Designing a minibinder against a Patescibacteria ribonuclease

The surface that the binder covers is a largely helical patch, edged by loops, on a ribonuclease from the Patescibacteria group. Leucines, a valine and aromatic rings lie there among charged side chains, many of them lysines.

Target sequence, possibly one domain of the protein: MKSREKYIVGVDEVGRGPLAGPVTVGVVVCDEKIYKKLFRNKKLPPVGKDSKKLKEKDREKFAKVLELLKKEGKISFSINHVANTIIDTKGISFAIGKAMRDGFKKLKLKPKTCEVLLDGGLKAPIEYKQKTIIRGDEKERIIAWASILAKVSRDKLMVKMAKKYPKYSLEVHKGYGTAKHRLAIQKYGISRVHRLSFCKSIDFNSIIV

Starting binder, 68 residues: MTEKERLRRRREQAQRTVSEVVAIYYQLMAEHERNPGDLALQQAVYAVAAIHGVLFEELERLRAEEAR

Folding the sequences together gives this model.
């Protein structure tokens, strides 16, 4: 028997770039046997470049299938949000790390039994066997699933926030710095859910001398 | 509740899950027919088909166990 880890873990973040709202990390876990069936099956097409470009309704349908797969005990996952206040206090990289550590804790992951596959520039705690994969959500299906779950959860949270802060159209742009969002900030200022550290140039530009 | 009743309940849940996954598969397939060039949607359809296979294998195992 190979000395490989018993569990494979996929990790991705959503919401690194927005001007408002939390950053979110998805963590997906399955045992090695399930991993081979779902992610290394030769009959499945490769993960595509546009896995994150699912329409919102289709992404939600796929996330429901993943919830059903979890209910049947075939995968576990966690979705972890870290608020804009922590981003402003400790920075975006710390906030992503905290969201990931919280997820690992919730899932009770153990370094000796896990191999962690991470998107882009993400790093797990050093004690974990890990591989960071550039464009991992296009190359590893388990990373793509983590991304989808995080995206669905964050988008729902942003829609809920939009009801409390209706002036900014958060339900449309999900907090990202679109022209519409930046104009609303110039007109109305920032709100309590905006990332102060991300918005300073916009606030400066909106000041009338 | 007897062991036979527990097994029946588990098999019934697995059947409901498979039925829900199949329904979602065909919803995504219908959208795919309207958008044949959408590669992300195509990959989602294939992924759901693979998930169905795993869940159906479990259902078949529970059916065999229940039949004993």
């Amino acid at each position: 028997m190979k000395s490989r880890e018993k569990y494979i873990v996929g990790v991705d973040e959503v919401g690194r770039g927005p001007l408002a709202g939390p950053v979110t990390v998805g963590v997906v876990v399955c045992d090695e046997k399930i991993y081979k069936k779902l992610f290394r099956n030769k009959k499945l097409p490769p993960v595509g470049k546009d896995s994150k470009k699912l329409k919102e309704k289709d992404r939600e349908k796929f996330a429901k299938v993943l919830e059903l797969l979890k209910k049947e005990g075939k995968i576990s996952f966690s979705i972890n949000h870290v608020a804009n206040t922590i981003i402003d206090t400790k920075g975006i990289s710390f906030a992503i790390g905290k969201a990931m550590r919280d997820g690992f804790k919730k899932l009770k992951l153990k370094p000796k039994t896990c191999e962690v596959l991470l998107d882009g520039g993400l790093k797990a705690p050093i004690e974990y066997k890990q591989k960071t994969i550039i464009r991992g959500d296009e190359k590893e299906r388990i990373i793509a699933w983590a991304s989808i779950l995080a995206k669905v959860s964050r988008d729902k949270l942003m829609v809920k926030m939009a009801k409390k802060y209706p002036k900014y159209s958060l339900e449309v742009h999900k907090g990202y710095g679109t022209a519409k969002h930046r104009l609303a900030i110039q007109k109305y200022g920032i709100s309590r859910v905006h990332r102060l550290s991300f918005c300073k140039s916009i606030d400066f530009n909106s000041i009338i001398v | 509740m007897t062991e036979k009743e527990r097994l029946r309940r588990r098999r019934e849940q697995a059947q409901r899950t498979v039925s829900e996954v199949v329904a979602i598969y065909y919803q995504l397939m219908a959208e795919h027919e309207r958008n044949p060039g959408d590669l992300a949607l195509q990959q989602a359809v294939y992924a759901v088909a693979a998930i169905h296979g795993v869940l159906f294998e479990e259902l078949e195992r529970l059916r065999a166990e229940e039949a004993r």

All structures and outcomes here come from computation, and none has been measured. Each design adds one mutation to the best binder so far, the incumbent, and is compared with it. The starting binder is the first incumbent, and it has no reliable modelled position on the target.

1. The first design has phenylalanine in place of Ala47, in the binder's second helix, where no contacts can yet be assigned. It is predicted to bind worse. Its placement is also uncertain, so there is no structural explanation, and the starting binder stays.

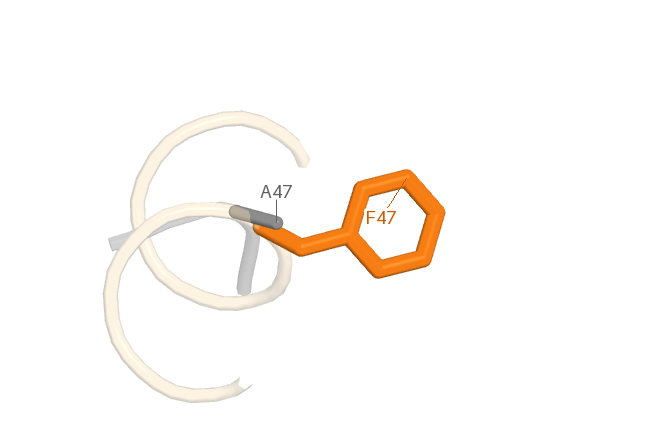
Phenylalanine in place of Ala47, with the old binder laid onto the new pose; close-ups show old side chains in gray, new ones in orange and target residues in blue, though none is near enough here. In every panel, a dashed line is a polar contact in that particular model; the description keeps to bonds found in a majority of the models.

2. Next comes aspartate in place of Tyr26, in the first helix, again with no known contacts. Predicted binding is improved, and this design becomes the incumbent. The binder now has a defined position, yet Asp26 makes no consistent contact with the target. Added negative charge may suit a lysine-rich partner, but the contacts do not explain the gain.

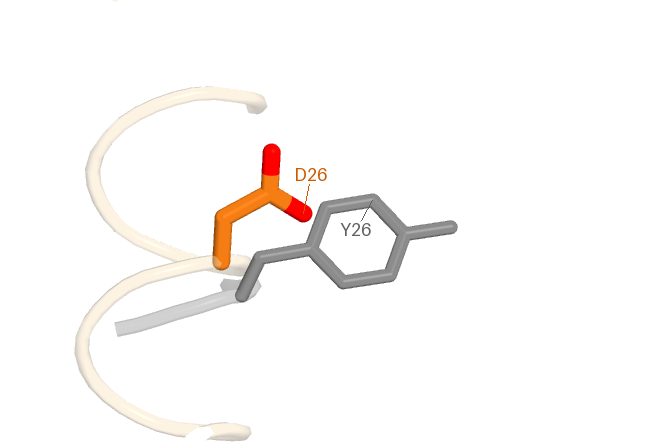
Aspartate in place of Tyr26, with no target residue near enough to draw.

3. This design tries serine in place of Thr17, a first-helix residue that rests against the target's Leu68 and Glu72 and hydrogen-bonds to the latter. Predicted binding is essentially unchanged, so Thr17 stays. Serine keeps both interactions with Glu72 but loses Leu68, suggesting that threonine's methyl group adds little.

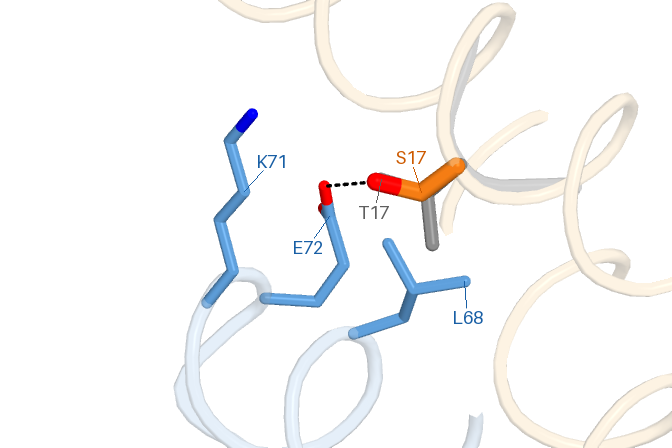
Serine in place of Thr17, with the target's Leu68, Lys71 and Glu72.

4. In the second helix, aspartate goes in place of Ile51, which lies against the target's Val65, Leu69 and Trp145. Predicted affinity decreases, and Ile51 is kept. The variant cannot be placed with confidence. A carboxylate among these nonpolar groups would probably shed its water with little compensation.

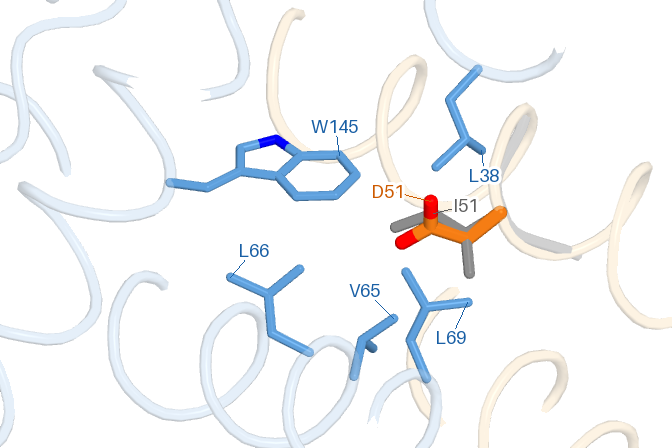
Aspartate in place of Ile51, laid onto the earlier pose near the target's Val65, Leu69 and Trp145.

5. One turn away, threonine goes in place of Val48, which touches the target's Phe62 and Val65. The design is expected to be a much stronger binder and takes over as incumbent. Thr48 retains only Val65, while the binder's Ala44 and Ile51 now reach Phe62. Threonine is close to valine in shape but more polar, and may let the helix settle more snugly against the ring.

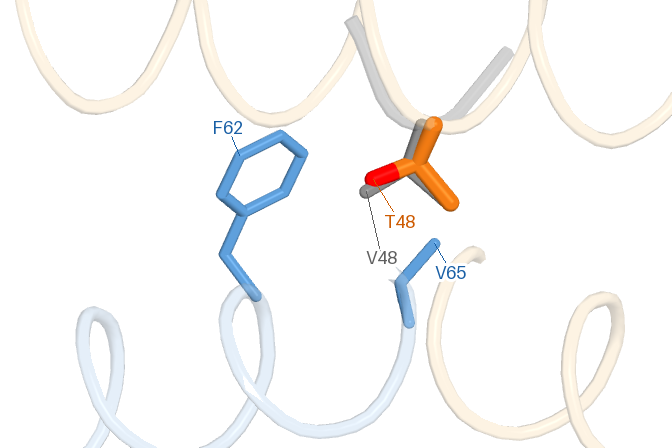
Threonine in place of Val48, with the target's Phe62 and Val65.

6. Now the mutation is aspartate in place of Ala47, which in the incumbent touches the target's Phe62. Predicted affinity increases greatly, and Asp47 is carried forward. It keeps Phe62, forms a salt bridge with the target's Arg141, and both packs against and hydrogen-bonds to Trp145. The binder's Gln43 also leans on Arg141, giving up a hydrogen bond to the backbone of the target's Pro46. The likely lesson is that a carboxylate pays when it has polar partners. Phenylalanine could make neither polar bond, although it was tried in a different background.

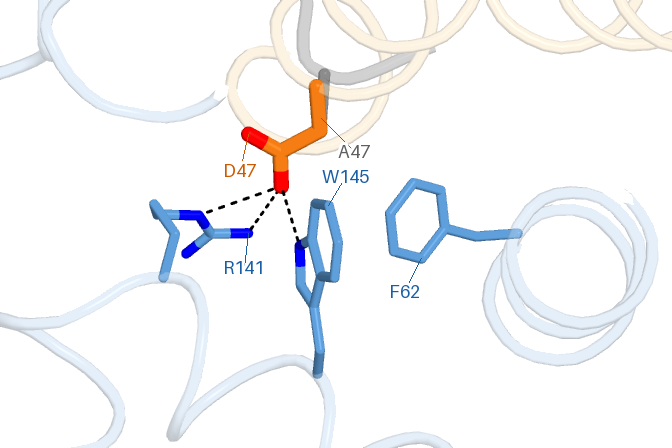
Aspartate in place of Ala47, with the target's Phe62, Arg141 and Trp145.

7. Back on the first helix, lysine goes in place of Glu20, which lies against the target's Leu68. This is predicted to weaken binding greatly, and Glu20 stays. Lysine still touches Leu68, so the contacts give no explanation. Reversing a charge near so many target lysines is a plausible cause.

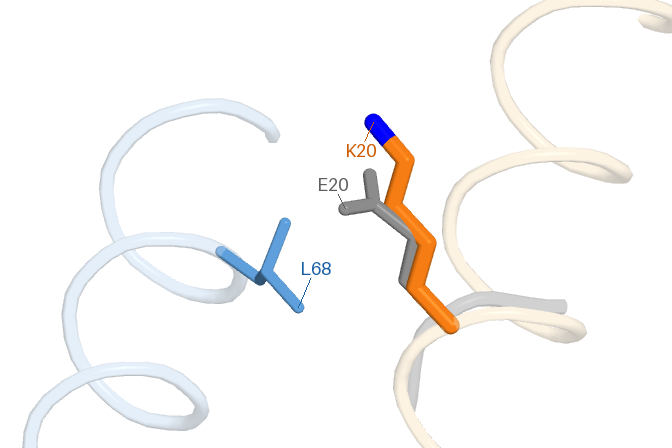
Lysine in place of Glu20, with the target's Leu68.

8. This design has tryptophan in place of Thr48, the residue resting on the target's Val65. It is predicted to bind far worse and is set aside. Trp48 still meets Val65, but the binder's Ala44 loses Phe62 and Asp47 no longer packs against Trp145. The bulky ring probably props the helix away from the surface, where the compact threonine lets it approach.

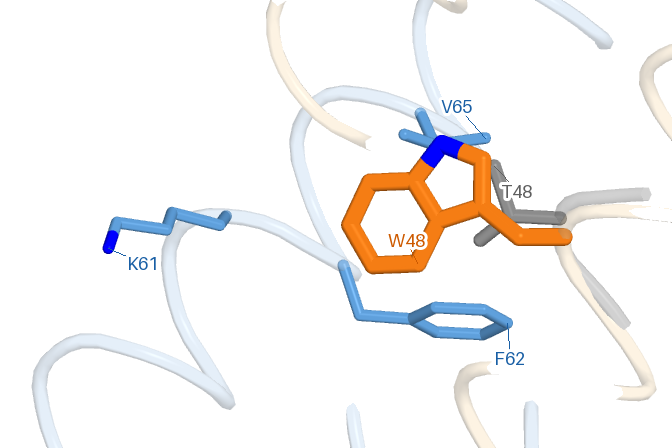
Tryptophan in place of Thr48, with the target's Lys61, Phe62 and Val65.

9. Here lysine goes in place of Ile24, a first-helix residue nestled against the target's Lys61, Lys64 and Val65. Predicted binding is sharply reduced, so Ile24 remains. The variant has no dependable placement. Isoleucine can pack against the hydrocarbon stems of the target's lysines, whereas another lysine presumably fits less well and repels their charged tips.

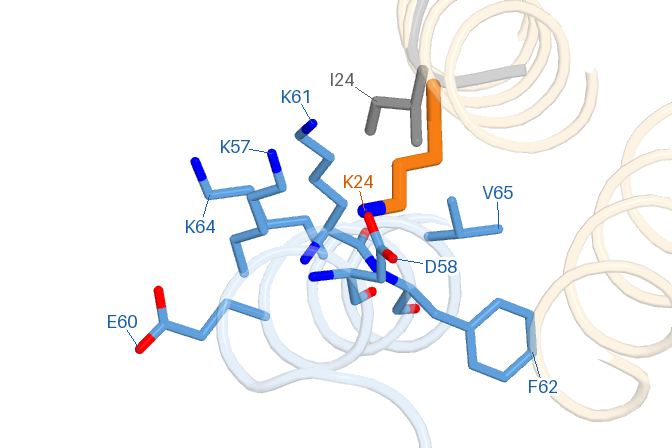
Lysine in place of Ile24, laid onto the earlier pose near the target's Lys61, Lys64 and Val65.

10. Farther along that helix, alanine goes in place of Glu31, which sits close to a like charge, the target's Asp58. The design is expected to be a much weaker binder, and Glu31 is retained. Ala31 only grazes Asp58. Removing an apparent repulsion ought to help, so the contacts do not account for this result. The glutamate may benefit from longer-range attraction to the target's nearby Lys55 and Lys57.

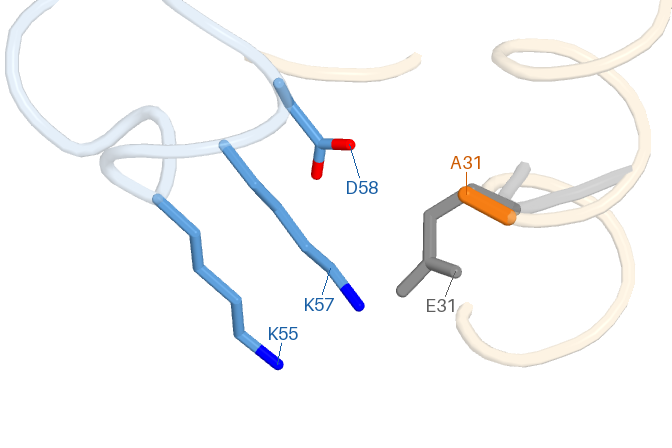
Alanine in place of Glu31, with the target's Lys55, Lys57 and Asp58.

11. On the second helix, arginine goes in place of Glu58, which lies along the target's Lys74 and forms a salt bridge with it. Predicted affinity decreases steeply, and the incumbent stands. Arg58 pairs with the target's Glu72 and still touches Lys74, but now both it and the binder's Arg61 bring positive charge close to that lysine. The binder's Arg10 loses its bridge to Glu72, while Gln13 gains contact with the target's Lys71. Trading attraction for repulsion at Lys74 probably outweighs the new contacts.

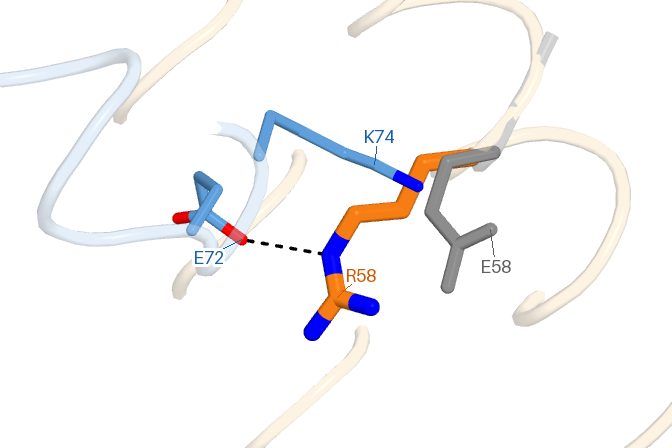
Arginine in place of Glu58, with the target's Glu72 and Lys74.

12. The next design has arginine in place of Ala14, a first-helix residue that just brushes the target's Glu72. It is predicted to bind worse, so Ala14 stays. Arg14 packs against Glu72 and forms a salt bridge with it, but also approaches the target's Lys74. Elsewhere, the binder's Arg10 loses its Glu72 bridge, Val54 loses Lys74, and Asp47 loses its packing on Trp145. The new bridge seems merely to replace an old one, at a cost in repulsion and fit.

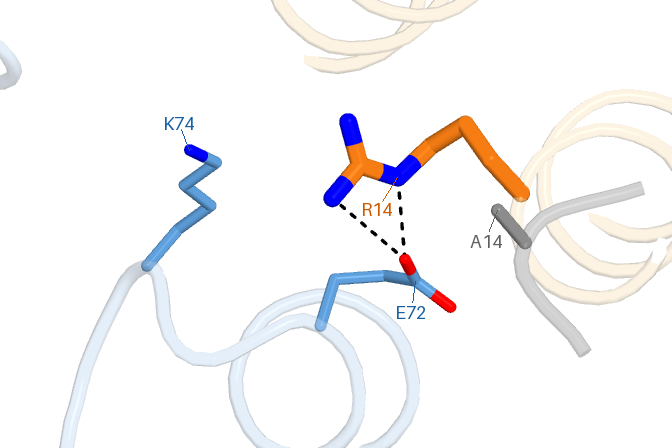
Arginine in place of Ala14, with the target's Glu72 and Lys74.

13. This design puts alanine in place of Leu55, which reaches from the second helix to the target's Leu69 and Glu72. Predicted binding is greatly reduced, and Leu55 is kept. Ala55 has no lasting contact with the target. The binder's Asp47 also stops packing against Trp145, while Leu39 picks up the target's Lys49. Leucine's bulk apparently fills a nonpolar space and helps hold the helix in position.

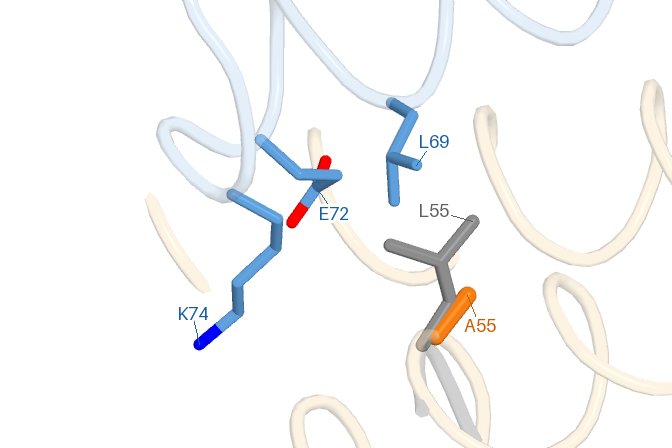
Alanine in place of Leu55, with the target's Leu69, Glu72 and Lys74.

14. Now alanine goes in place of Glu58, the salt-bridge partner of the target's Lys74. The mutation is predicted to weaken binding severely and is dropped. The binder can no longer be positioned reliably. Because alanine adds no positive charge, this result and the arginine one together suggest that the glutamate's own interaction with Lys74 matters.

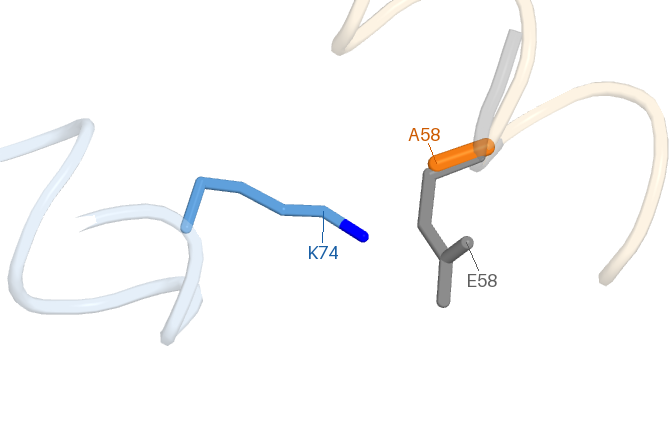
Alanine in place of Glu58, laid onto the earlier pose near the target's Lys74.

15. Another design tries tyrosine in place of Ile24, against the target's Lys61, Lys64 and Val65. Predicted affinity decreases, and isoleucine remains. Tyr24 keeps all these neighbors and adds the target's Leu68, so lost contacts are not the cause. A compact, branched side chain may simply fit better than either a broad ring or a charged lysine.

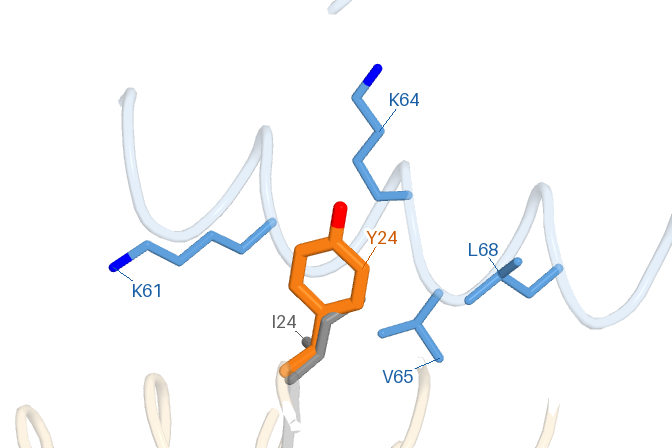
Tyrosine in place of Ile24, with the target's Lys61, Lys64, Val65 and Leu68.

16. Near the start of the first helix, lysine goes in place of Arg10, which forms a salt bridge with the target's Glu72. Predicted binding is about the same, and Arg10 stays. Lys10 makes no persistent contact, so the bridge appears dispensable. Its loss is therefore unlikely to be the main problem in designs 11 and 12.

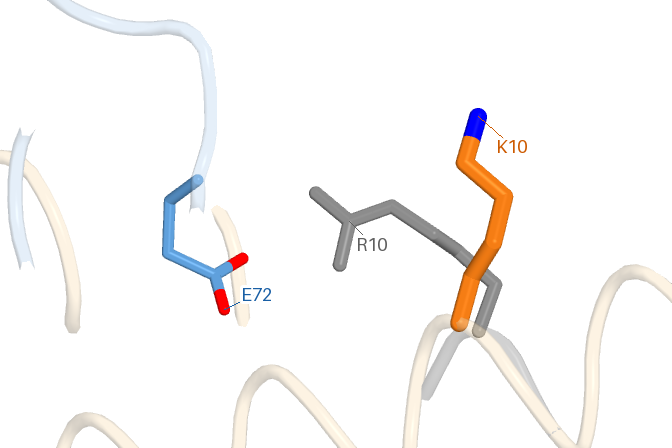
Lysine in place of Arg10, with the target's Glu72.

The best binder overall is design 6, with aspartate in place of Tyr26, aspartate in place of Ala47 and threonine in place of Val48. It is predicted to bind far better than the starting binder, and its interface is modelled with confidence.

Final sequence: MTEKERLRRRREQAQRTVSEVVAIYDQLMAEHERNPGDLALQQAVYDTAAIHGVLFEELERLRAEEAR

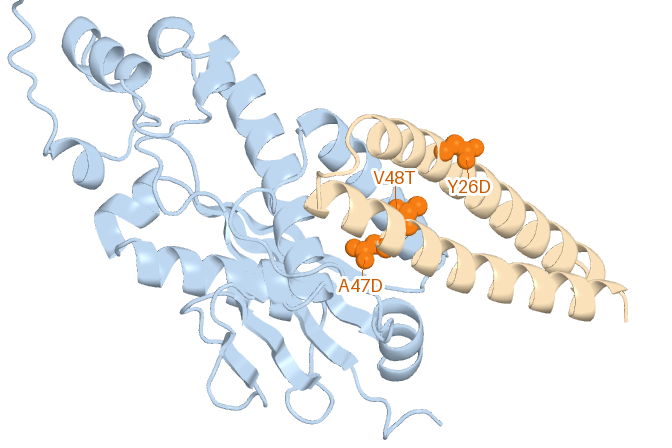
The final complex, with the target in pale blue, the binder in pale orange and the side chains that differ from the start as orange spheres.

For this target, the predictions favor a close-fitting nonpolar center flanked by acidic side chains. The binder's Ile51 and Leu55 between them cover the target's Phe62, Val65, Leu69 and Trp145, while Ile24 lies against Val65 and the neighboring lysines. These positions call for aliphatic side chains, and position 48 for a compact one, with threonine the best tried.

Around that center, the predictions favor aspartate at binder position 47, facing the target's Arg141 and Trp145, and glutamate at 58, facing Lys74. The binder's Glu20, Asp26 and Glu31 are also preferred, although none has a salt bridge to explain it. Positions 10 and 17 tolerate conservative changes.

The changes to avoid are added positive charge at binder positions 14, 20, 24 and 58, large rings at 24 and 48, a carboxylate at 51, and trimming Glu31, Leu55 or Glu58 to alanine.